The target is a GNAT family N-acetyltransferase from Enterobacterales.

Target sequence: MGIQFRLAHASDVEAIFDVRTSVTENHLSRKEMQQMGITEATIAAMIAQGPCAWVAIDNGKIVGFSMILTDEGCLFSACVVPDYENKGIGRGLVSAAETELFKHHQIA

Starting nanobody, numbered sequentially along the chain: QVQLQESGGGLVQPGGSLRLSCAASGTIARGNAMGWYRQAPGKERELVASIIGRRIIGYAESVEGRFTISRDNVKNTLYLQMNSLKPEDTAMYYCRDVNTGSWGQGTQVTVSS

The two are predicted to dock like this:
């Protein structure tokens, strides 16, 4: 599988929202997310503050993401576009997020 | 699948208070988005209050200053403290785990003299 994983940039936020709105099971529209305070601006601000999100990329296209709440030490969200499900991408995104979470439990 | 169960609804006079609880039967991830929604007869279900992790995100304008959402991750319970209740707050109240898509069965709040 030629999927690459990397830390998300603020410029990825539109694609992250495209991924989140692409799913049919537990679908959320941008409007529903905005009502909950989840907007491109608030997510971009989180990303700008430090490592908290990862993207999966196939041929330059973002096909999945994961995010953590660094101050709470927990997973916030993970999502993969339907056409890329069941290919281990979600597991890879969660693994990248867990690696960052483990840094907050470091051994000196 | 997490099952959600609301409690604490009832009949109360205008100006009164109620505290709603939403207990989960399974593990809710600490980072999940959770919300309280309400639906009055003949109206669409509306978001009343929301929280992500322990961070309160916001309230509907109609309840701002009167309602408080909170979350106890140890007890796996979401709360809605409702003060200064008005007849227009009469509705079925639901909790939701937004990340899993789970809804509770609802608890009725009726504000009437």
């Amino acid at each position: 599988m030629g999927i690459q994983f990397r830390l998300a940039h603020a410029s990825d936020v539109e694609a992250i929202f495209d991924v989140r709105t692409s799913v049919t099971e537990n679908h959320l529209s941008r409007k529903e997310m905005q009502q909950m305070g989840i907007t491109e601006a608030t997510i971009a601000a989180m990303i700008a503050q430090g490592p908290c999100a990862w993207v999966a990329i196939d041929n330059g296209k973002i096909v999945g993401f994961s995010m953590i709440l660094t101050d709470e030490g927990c997973l916030f969200s993970a999502c993969v576009v339907p056409d890329y499900e069941n290919k281990g991408i979600g597991r890879g995104l969660v693994s990248a997020a867990e690696t960052e979470l483990f840094k907050h439990h470091q051994i000196a | 699948q997490v099952q959600l169960q609301e409690s604490g609804g009832g009949l109360v006079q205008p100006g009164g208070s109620l505290r709603l609880s939403c207990a989960a039967s399974g593990t809710i991830a600490r980072g999940n988005a959770m919300g309280w929604y309400r639906q009055a007869p003949g109206k669409e279900r509306e978001l009343v209050a929301s929280i992500i992790g322990r961070r309160i995100i916001g309230y509907a304008e109609s309840v701002e200053g009167r309602f408080t959402i909170s979350r106890d991750n140890v007890k796996n319970t979401l709360y809605l403290q409702m003060n200064s209740l008005k007849p227009e707050d009469t509705a079925m109240y639901y909790c939701r785990d937004v990340n899993t898509g789970s809804w509770g069965q609802g608890t009725q709040v009726t504000v009437s003299s």

Every structure and outcome here is a computational prediction, not a laboratory measurement.

## Trial 1: I52V/N99D

The starting nanobody is the first reference. Its Ile52, in CDR2, packs against target Ile38, Leu69 and Phe76, while Asn99, in CDR3, hydrogen-bonds to target Asn26 and the Phe76 backbone. The variant is predicted to bind much less strongly. No reliable complex emerges, so neither substitution can be singled out.

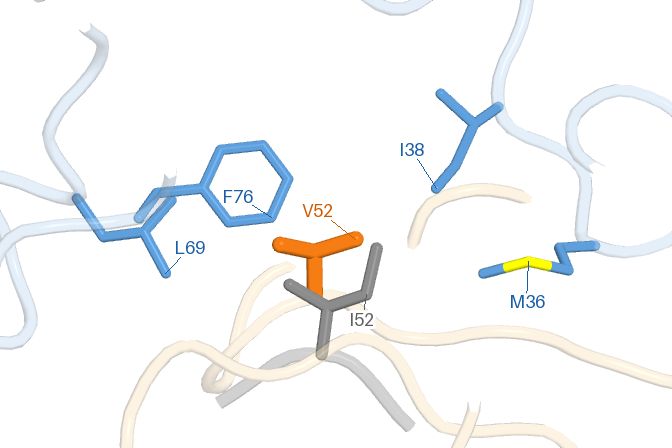
I52V beside target Ile38, Leu69 and Phe76, with the old side chain gray, the new one orange and the target blue. Each close-up shows one of several predicted models, with close polar atoms joined by dashes; the text goes by what most predictions agree on, which may be fewer bonds.

## Trial 2: I57L/G58N

In CDR2, Ile57 only grazes target Met36 and Gly37, and Gly58 has no consistent partner. These substitutions make the modelled interaction stronger, and the variant becomes the reference. Leu57 takes over packing against target Ile38 from binder Ile52. Asn58 rests on target Met36 and hydrogen-bonds to the Gln35 backbone, while binder Ser50 gains a bond to the Met36 backbone. Satisfying these backbone groups may explain the gain.

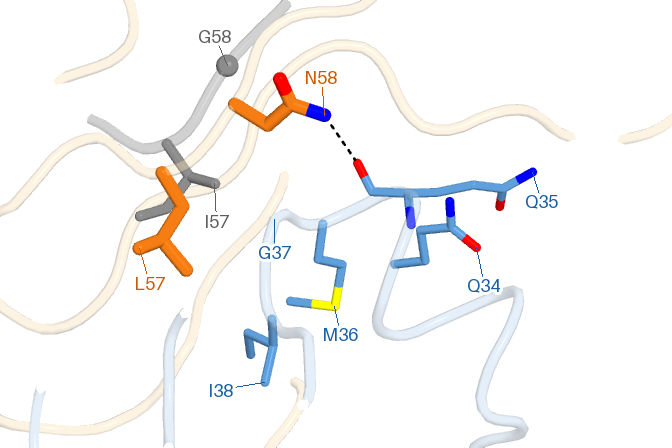
I57L/G58N beside target Gln35, Met36 and Ile38.

## Trial 3: A33V/S50M

Ala33, in CDR1, lightly touches target Met36 and Phe76; Ser50, in CDR2, packs against Met36 and bonds to its backbone. The pair appears to compromise predicted binding severely, leaving no credible placement. Both side chains grow, perhaps crowding Met36, and methionine lacks serine's hydroxyl.

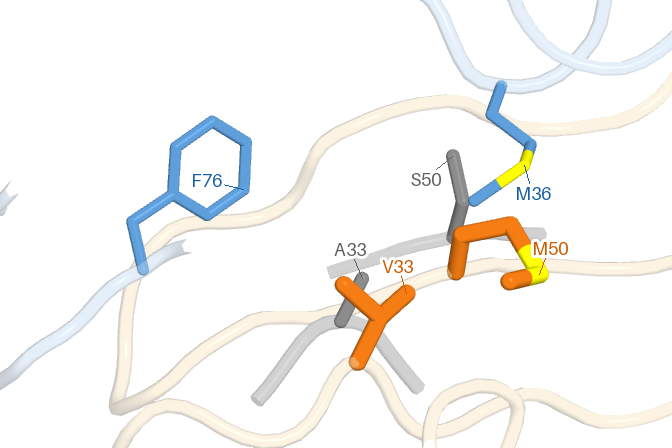
A33V/S50M beside target Met36 and Phe76.

## Trial 4: G31D/T100L

Gly31, in CDR1, brushes target Leu69, Cys74, Leu75 and Phe76, and Thr100, in CDR3, brushes target Asn26. The model suggests a greatly weakened interface and finds no convincing arrangement. Aspartate may suit that nonpolar patch poorly, though Leu100 could also contribute.

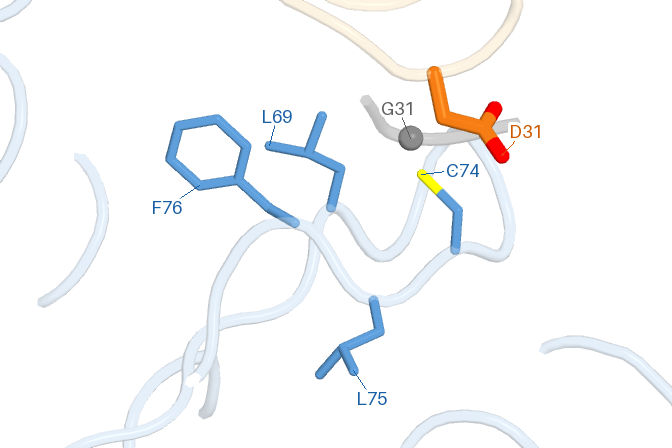
G31D beside target Leu69, Cys74, Leu75 and Phe76.

## Trial 5: R30F/I52Y

Arg30, in CDR1, bonds to the backbone of target Glu72 and Gly73 and packs against Cys74. Ile52 rests on target Leu69 and Phe76. The expected result is a large loss for binding, with no dependable complex. Phenylalanine cannot supply arginine's hydrogen bonds, and tyrosine may be too bulky.

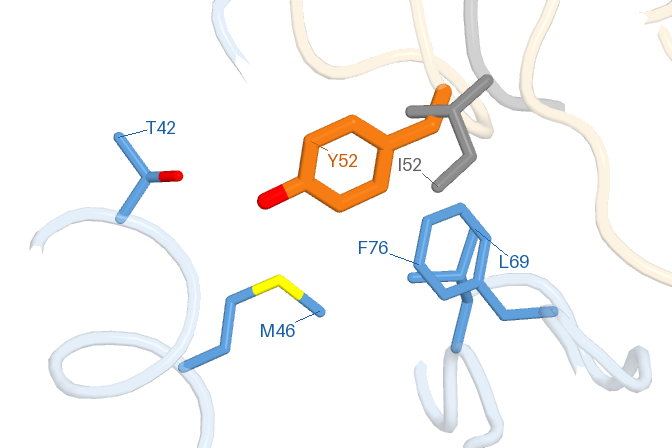
I52Y beside target Leu69 and Phe76.

## Trial 6: N58D/R96H

Asn58 bonds to the target's Gln35 backbone and rests on Met36, while Arg96, at the base of CDR3, skims target Asn26, His27 and Leu28. This variant is predicted to bind far less strongly and cannot be placed reliably. Aspartate lacks asparagine's hydrogen-bond donor, which is one possible cause.

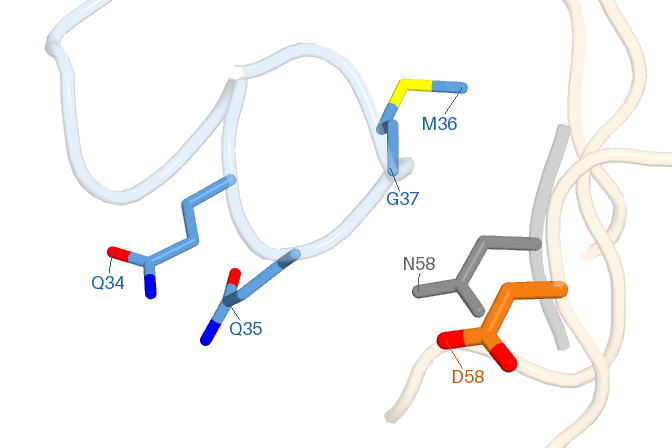
N58D beside target Gln35 and Met36.

## Trial 7: A33W/I52Y

Binder Ala33 lies near target Met36 and Phe76, and Ile52 packs against Leu69 and Phe76. Relative to the reference, the computed interaction is much weaker, and the binder's position is uncertain. Two large rings may overfill the space around Phe76.

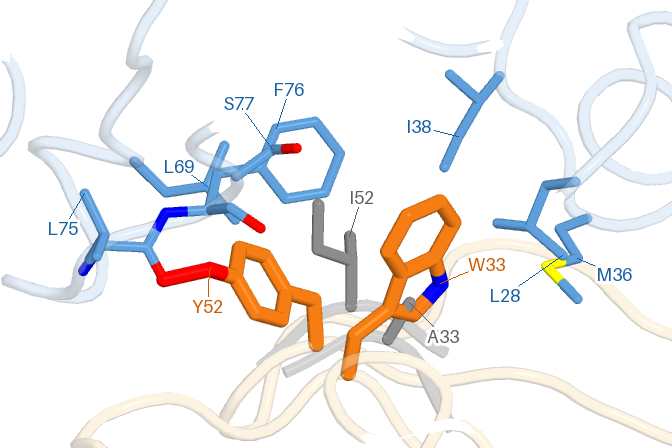
A33W/I52Y beside target Met36, Leu69 and Phe76.

## Trial 8: R55K/G101Y

Arg55, in CDR2, makes only slight contact with target Glu72, and the backbone of Gly101, in CDR3, bonds to target Asn26. The pair appears to reduce predicted binding. Lys55 remains peripheral, while Tyr101 packs against Asn26 instead of bonding to it. Binder Val98 also loses its Asn26 bond, suggesting a CDR3 disturbance that a new salt bridge from binder Arg96 to target Glu32 does not offset.

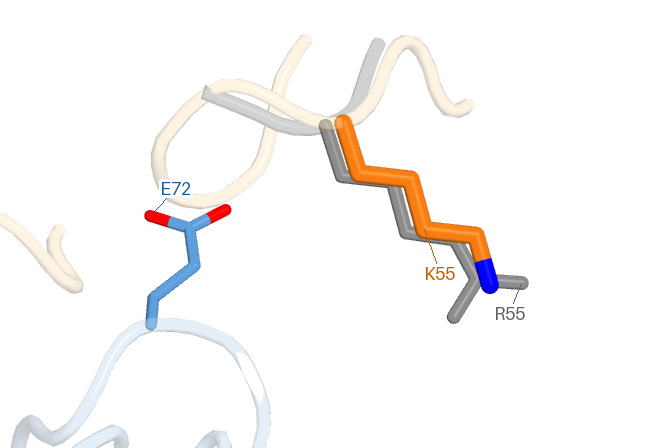
R55K beside target Glu72.

## Trial 9: I52V/N99D

The first pair returns, now on top of I57L/G58N. Ile52 touches target Leu69 and Phe76, and Asn99 bonds to Asn26 and the Phe76 backbone. The model indicates a weaker interface. Val52 keeps both packing partners, but Asp99 retains only the backbone bond to Asn26. Losing the amide's bond to Phe76 is the likelier cause.

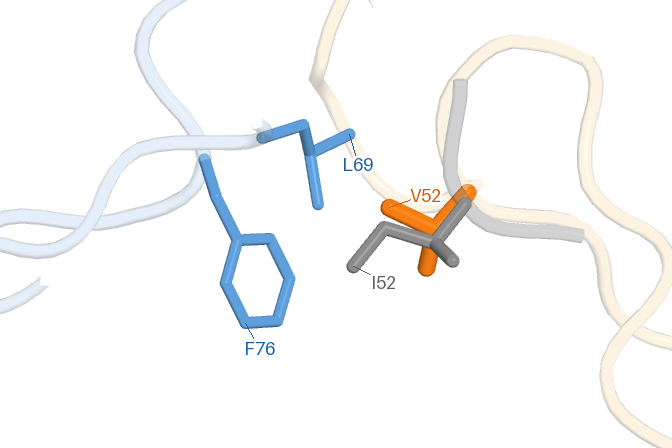
I52V beside target Leu69 and Phe76.

## Trial 10: A33Y/V98Q

Ala33 grazes target Met36 and Phe76. Val98, in CDR3, packs against target Leu28 and Met36 and bonds to Asn26 through its backbone. The prediction is a major loss for binding, without a trustworthy complex. Tyrosine may crowd the site, and polar glutamine may fit valine's hydrophobic surroundings poorly.

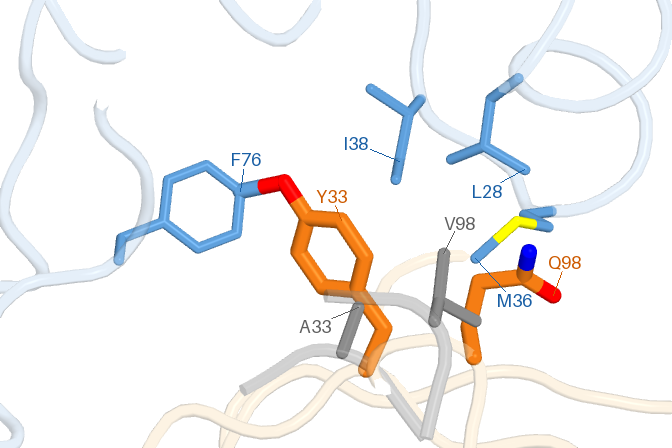
A33Y/V98Q beside target Leu28, Met36 and Phe76.

## Trial 11: I52Y/R54K

Ile52 sits against target Leu69 and Phe76, and the backbone of Arg54, also in CDR2, bonds to target Glu72. The variant is expected to bind much less strongly. Lys54 preserves that bond, whereas Tyr52 keeps Phe76 but trades Leu69 for Ile38. All three Tyr52 variants fare badly, suggesting a poor fit, although none tests it alone.

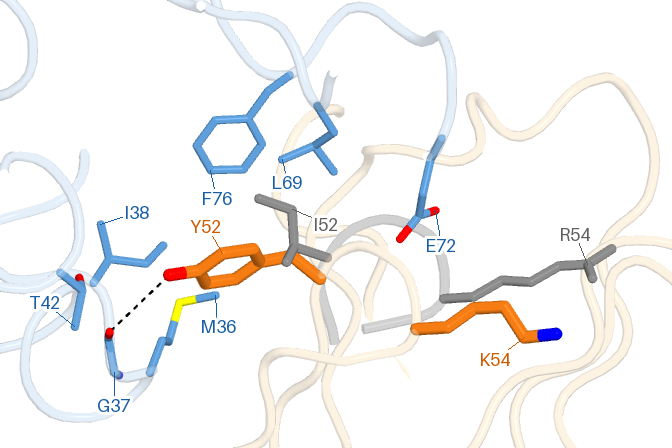
I52Y/R54K beside target Ile38, Leu69, Glu72 and Phe76.

## Trial 12: S50G/R96Q

Ser50 packs and hydrogen-bonds at target Met36, while Arg96 lightly touches target Asn26, His27 and Leu28. These substitutions make the modelled interaction far weaker, with no well-defined placement. Glycine removes bulk, so crowding cannot be the whole story at position 50. The missing hydroxyl may matter, as may the loss of Arg96.

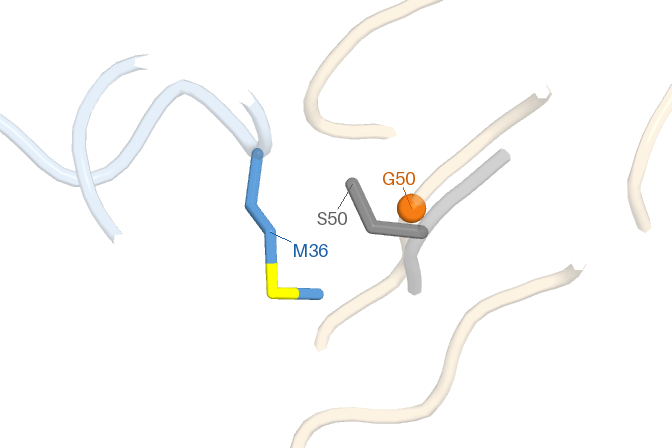
S50G beside target Met36.

## Trial 13: I52V/R54S

Ile52 packs against target Leu69 and Phe76, and Arg54 bonds to target Glu72 only through its backbone. The pair appears to boost predicted binding and is carried into the new reference. Val52 preserves the packing, while Ser54 keeps the backbone bond and adds a side-chain bond to Glu72. The short hydroxyl plausibly sits well for that carboxylate, though its effect is not isolated.

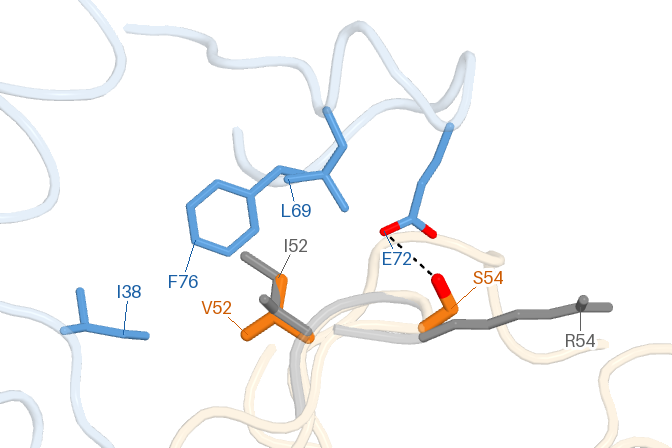
I52V/R54S beside target Leu69, Glu72 and Phe76.

## Trial 14: R30K/G53S

Arg30 bonds to the target backbone at Glu72 and Gly73 and rests on Cys74; Gly53, in CDR2, skims target Leu69 and Glu72. In the model, the interface weakens sharply. Lys30 keeps only the Cys74 contact, and Ser53 presses against Glu72. Binder Ser54 loses both Glu72 bonds and Val52 loses Leu69, although Ile56 and Asn58 gain packing against target Met46 and Gln35, respectively. CDR2 seems displaced, and charge alone seems unable to replace arginine's multiple donors.

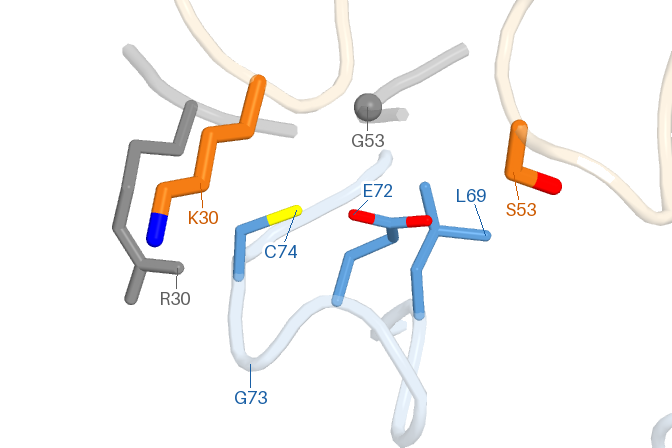
R30K/G53S beside target Leu69, Glu72, Gly73 and Cys74.

## Trial 15: G31V/S50W

Gly31 lies near target Leu69, Cys74, Leu75 and Phe76, while Ser50 bonds and packs at Met36. The computed outcome is a large loss for binding, and no convincing complex forms. Tryptophan removes the hydroxyl, and even nonpolar valine may be too large for glycine's place.

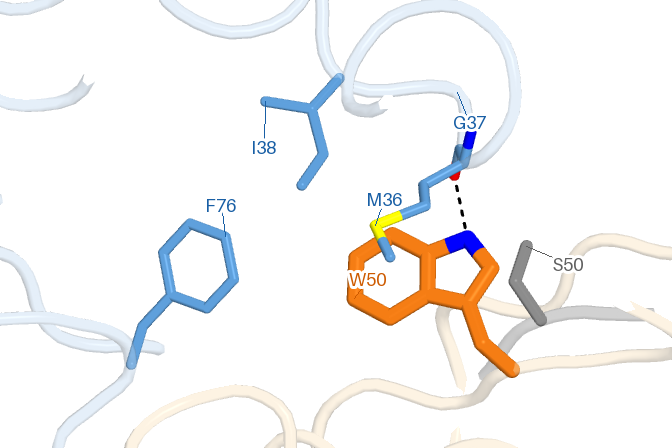
S50W beside target Met36, Gly37 and Ile38.

## Trial 16: G31K/S54R

Gly31 brushes the same nonpolar target patch, and Ser54 bonds twice to target Glu72. The variant is predicted to bind far less strongly. Arg54 keeps only the backbone bond. Lys31 packs against target Cys74, while binder Arg30 loses its contacts with Glu72, Gly73 and Cys74, suggesting that a side chain at position 31 dislodges its neighbor.

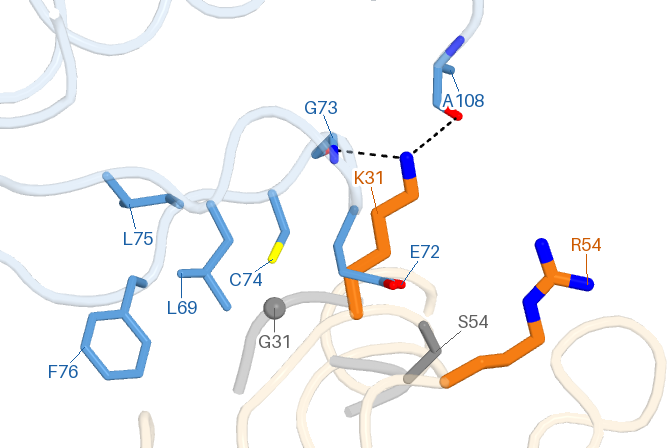
G31K/S54R beside target Glu72, Gly73 and Cys74.

## Trial 17: S54D/N99H

Ser54 bonds to target Glu72, and Asn99 to target Asn26 and the Phe76 backbone. Relative to the reference, the predicted interaction is weaker. Both positions keep their backbone bonds, but Asp54 puts a negative charge beside Glu72, and His99 loses the Phe76 bond. Binder Arg30 trades its Gly73 bond for packing and a salt bridge with Glu72, and Asn58 gains contact with target Gly37. These additions apparently cannot offset the repulsion and lost bonds.

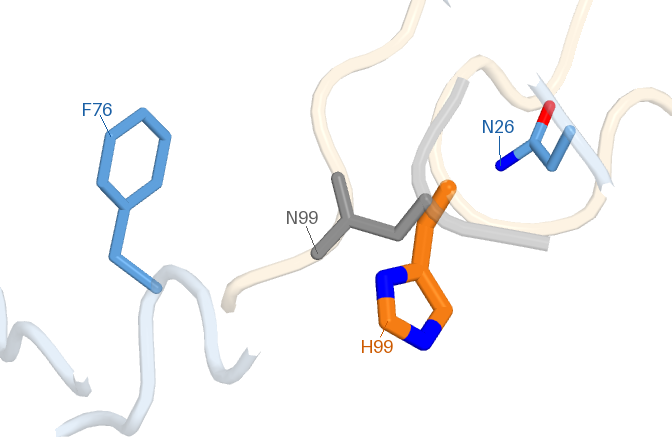
N99H beside target Asn26 and Phe76.

## The resulting design

The best design, from trial 13, carries I52V/R54S/I57L/G58N. It is predicted to bind much more strongly than the starting nanobody, with moderate confidence in its interface.

Final sequence: QVQLQESGGGLVQPGGSLRLSCAASGTIARGNAMGWYRQAPGKERELVASIVGSRILNYAESVEGRFTISRDNVKNTLYLQMNSLKPEDTAMYYCRDVNTGSWGQGTQVTVSS

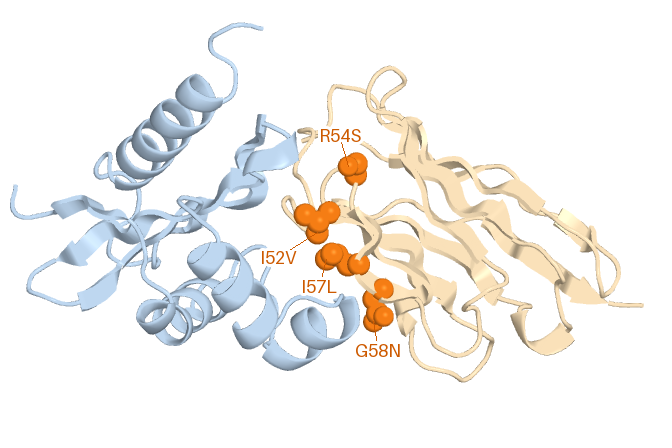
The final complex, with the target pale blue, the binder pale orange and the substituted side chains as orange spheres.

## What the predictions favor

The predictions favor compact hydrophobic side chains against the target's nonpolar surface: binder Val52 on Leu69 and Phe76, Leu57 on Ile38, Val98 on Leu28 and Met36, and framework Leu47 on Gln35 and Met36.

Around these, they favor hydrogen-bond donors facing the target backbone: binder Arg30 at Glu72 and Gly73, Ser50 at Met36, Asn58 at Gln35 and Asn99 at Phe76. Binder Ser54 offers its hydroxyl to target Glu72, and in the final model Arg55 forms salt bridges with Asp71 and Glu72. The backbone of binder Val98, Asn99 and Gly101 holds target Asn26.

They disfavor enlarging binder Gly31, Ala33, Gly53 or Gly101, placing tyrosine at 52, replacing Arg30, Ser50 or Arg96, and putting aspartate at 54, 58 or 99. Because every substitution is tested in a pair, these preferences remain inferences.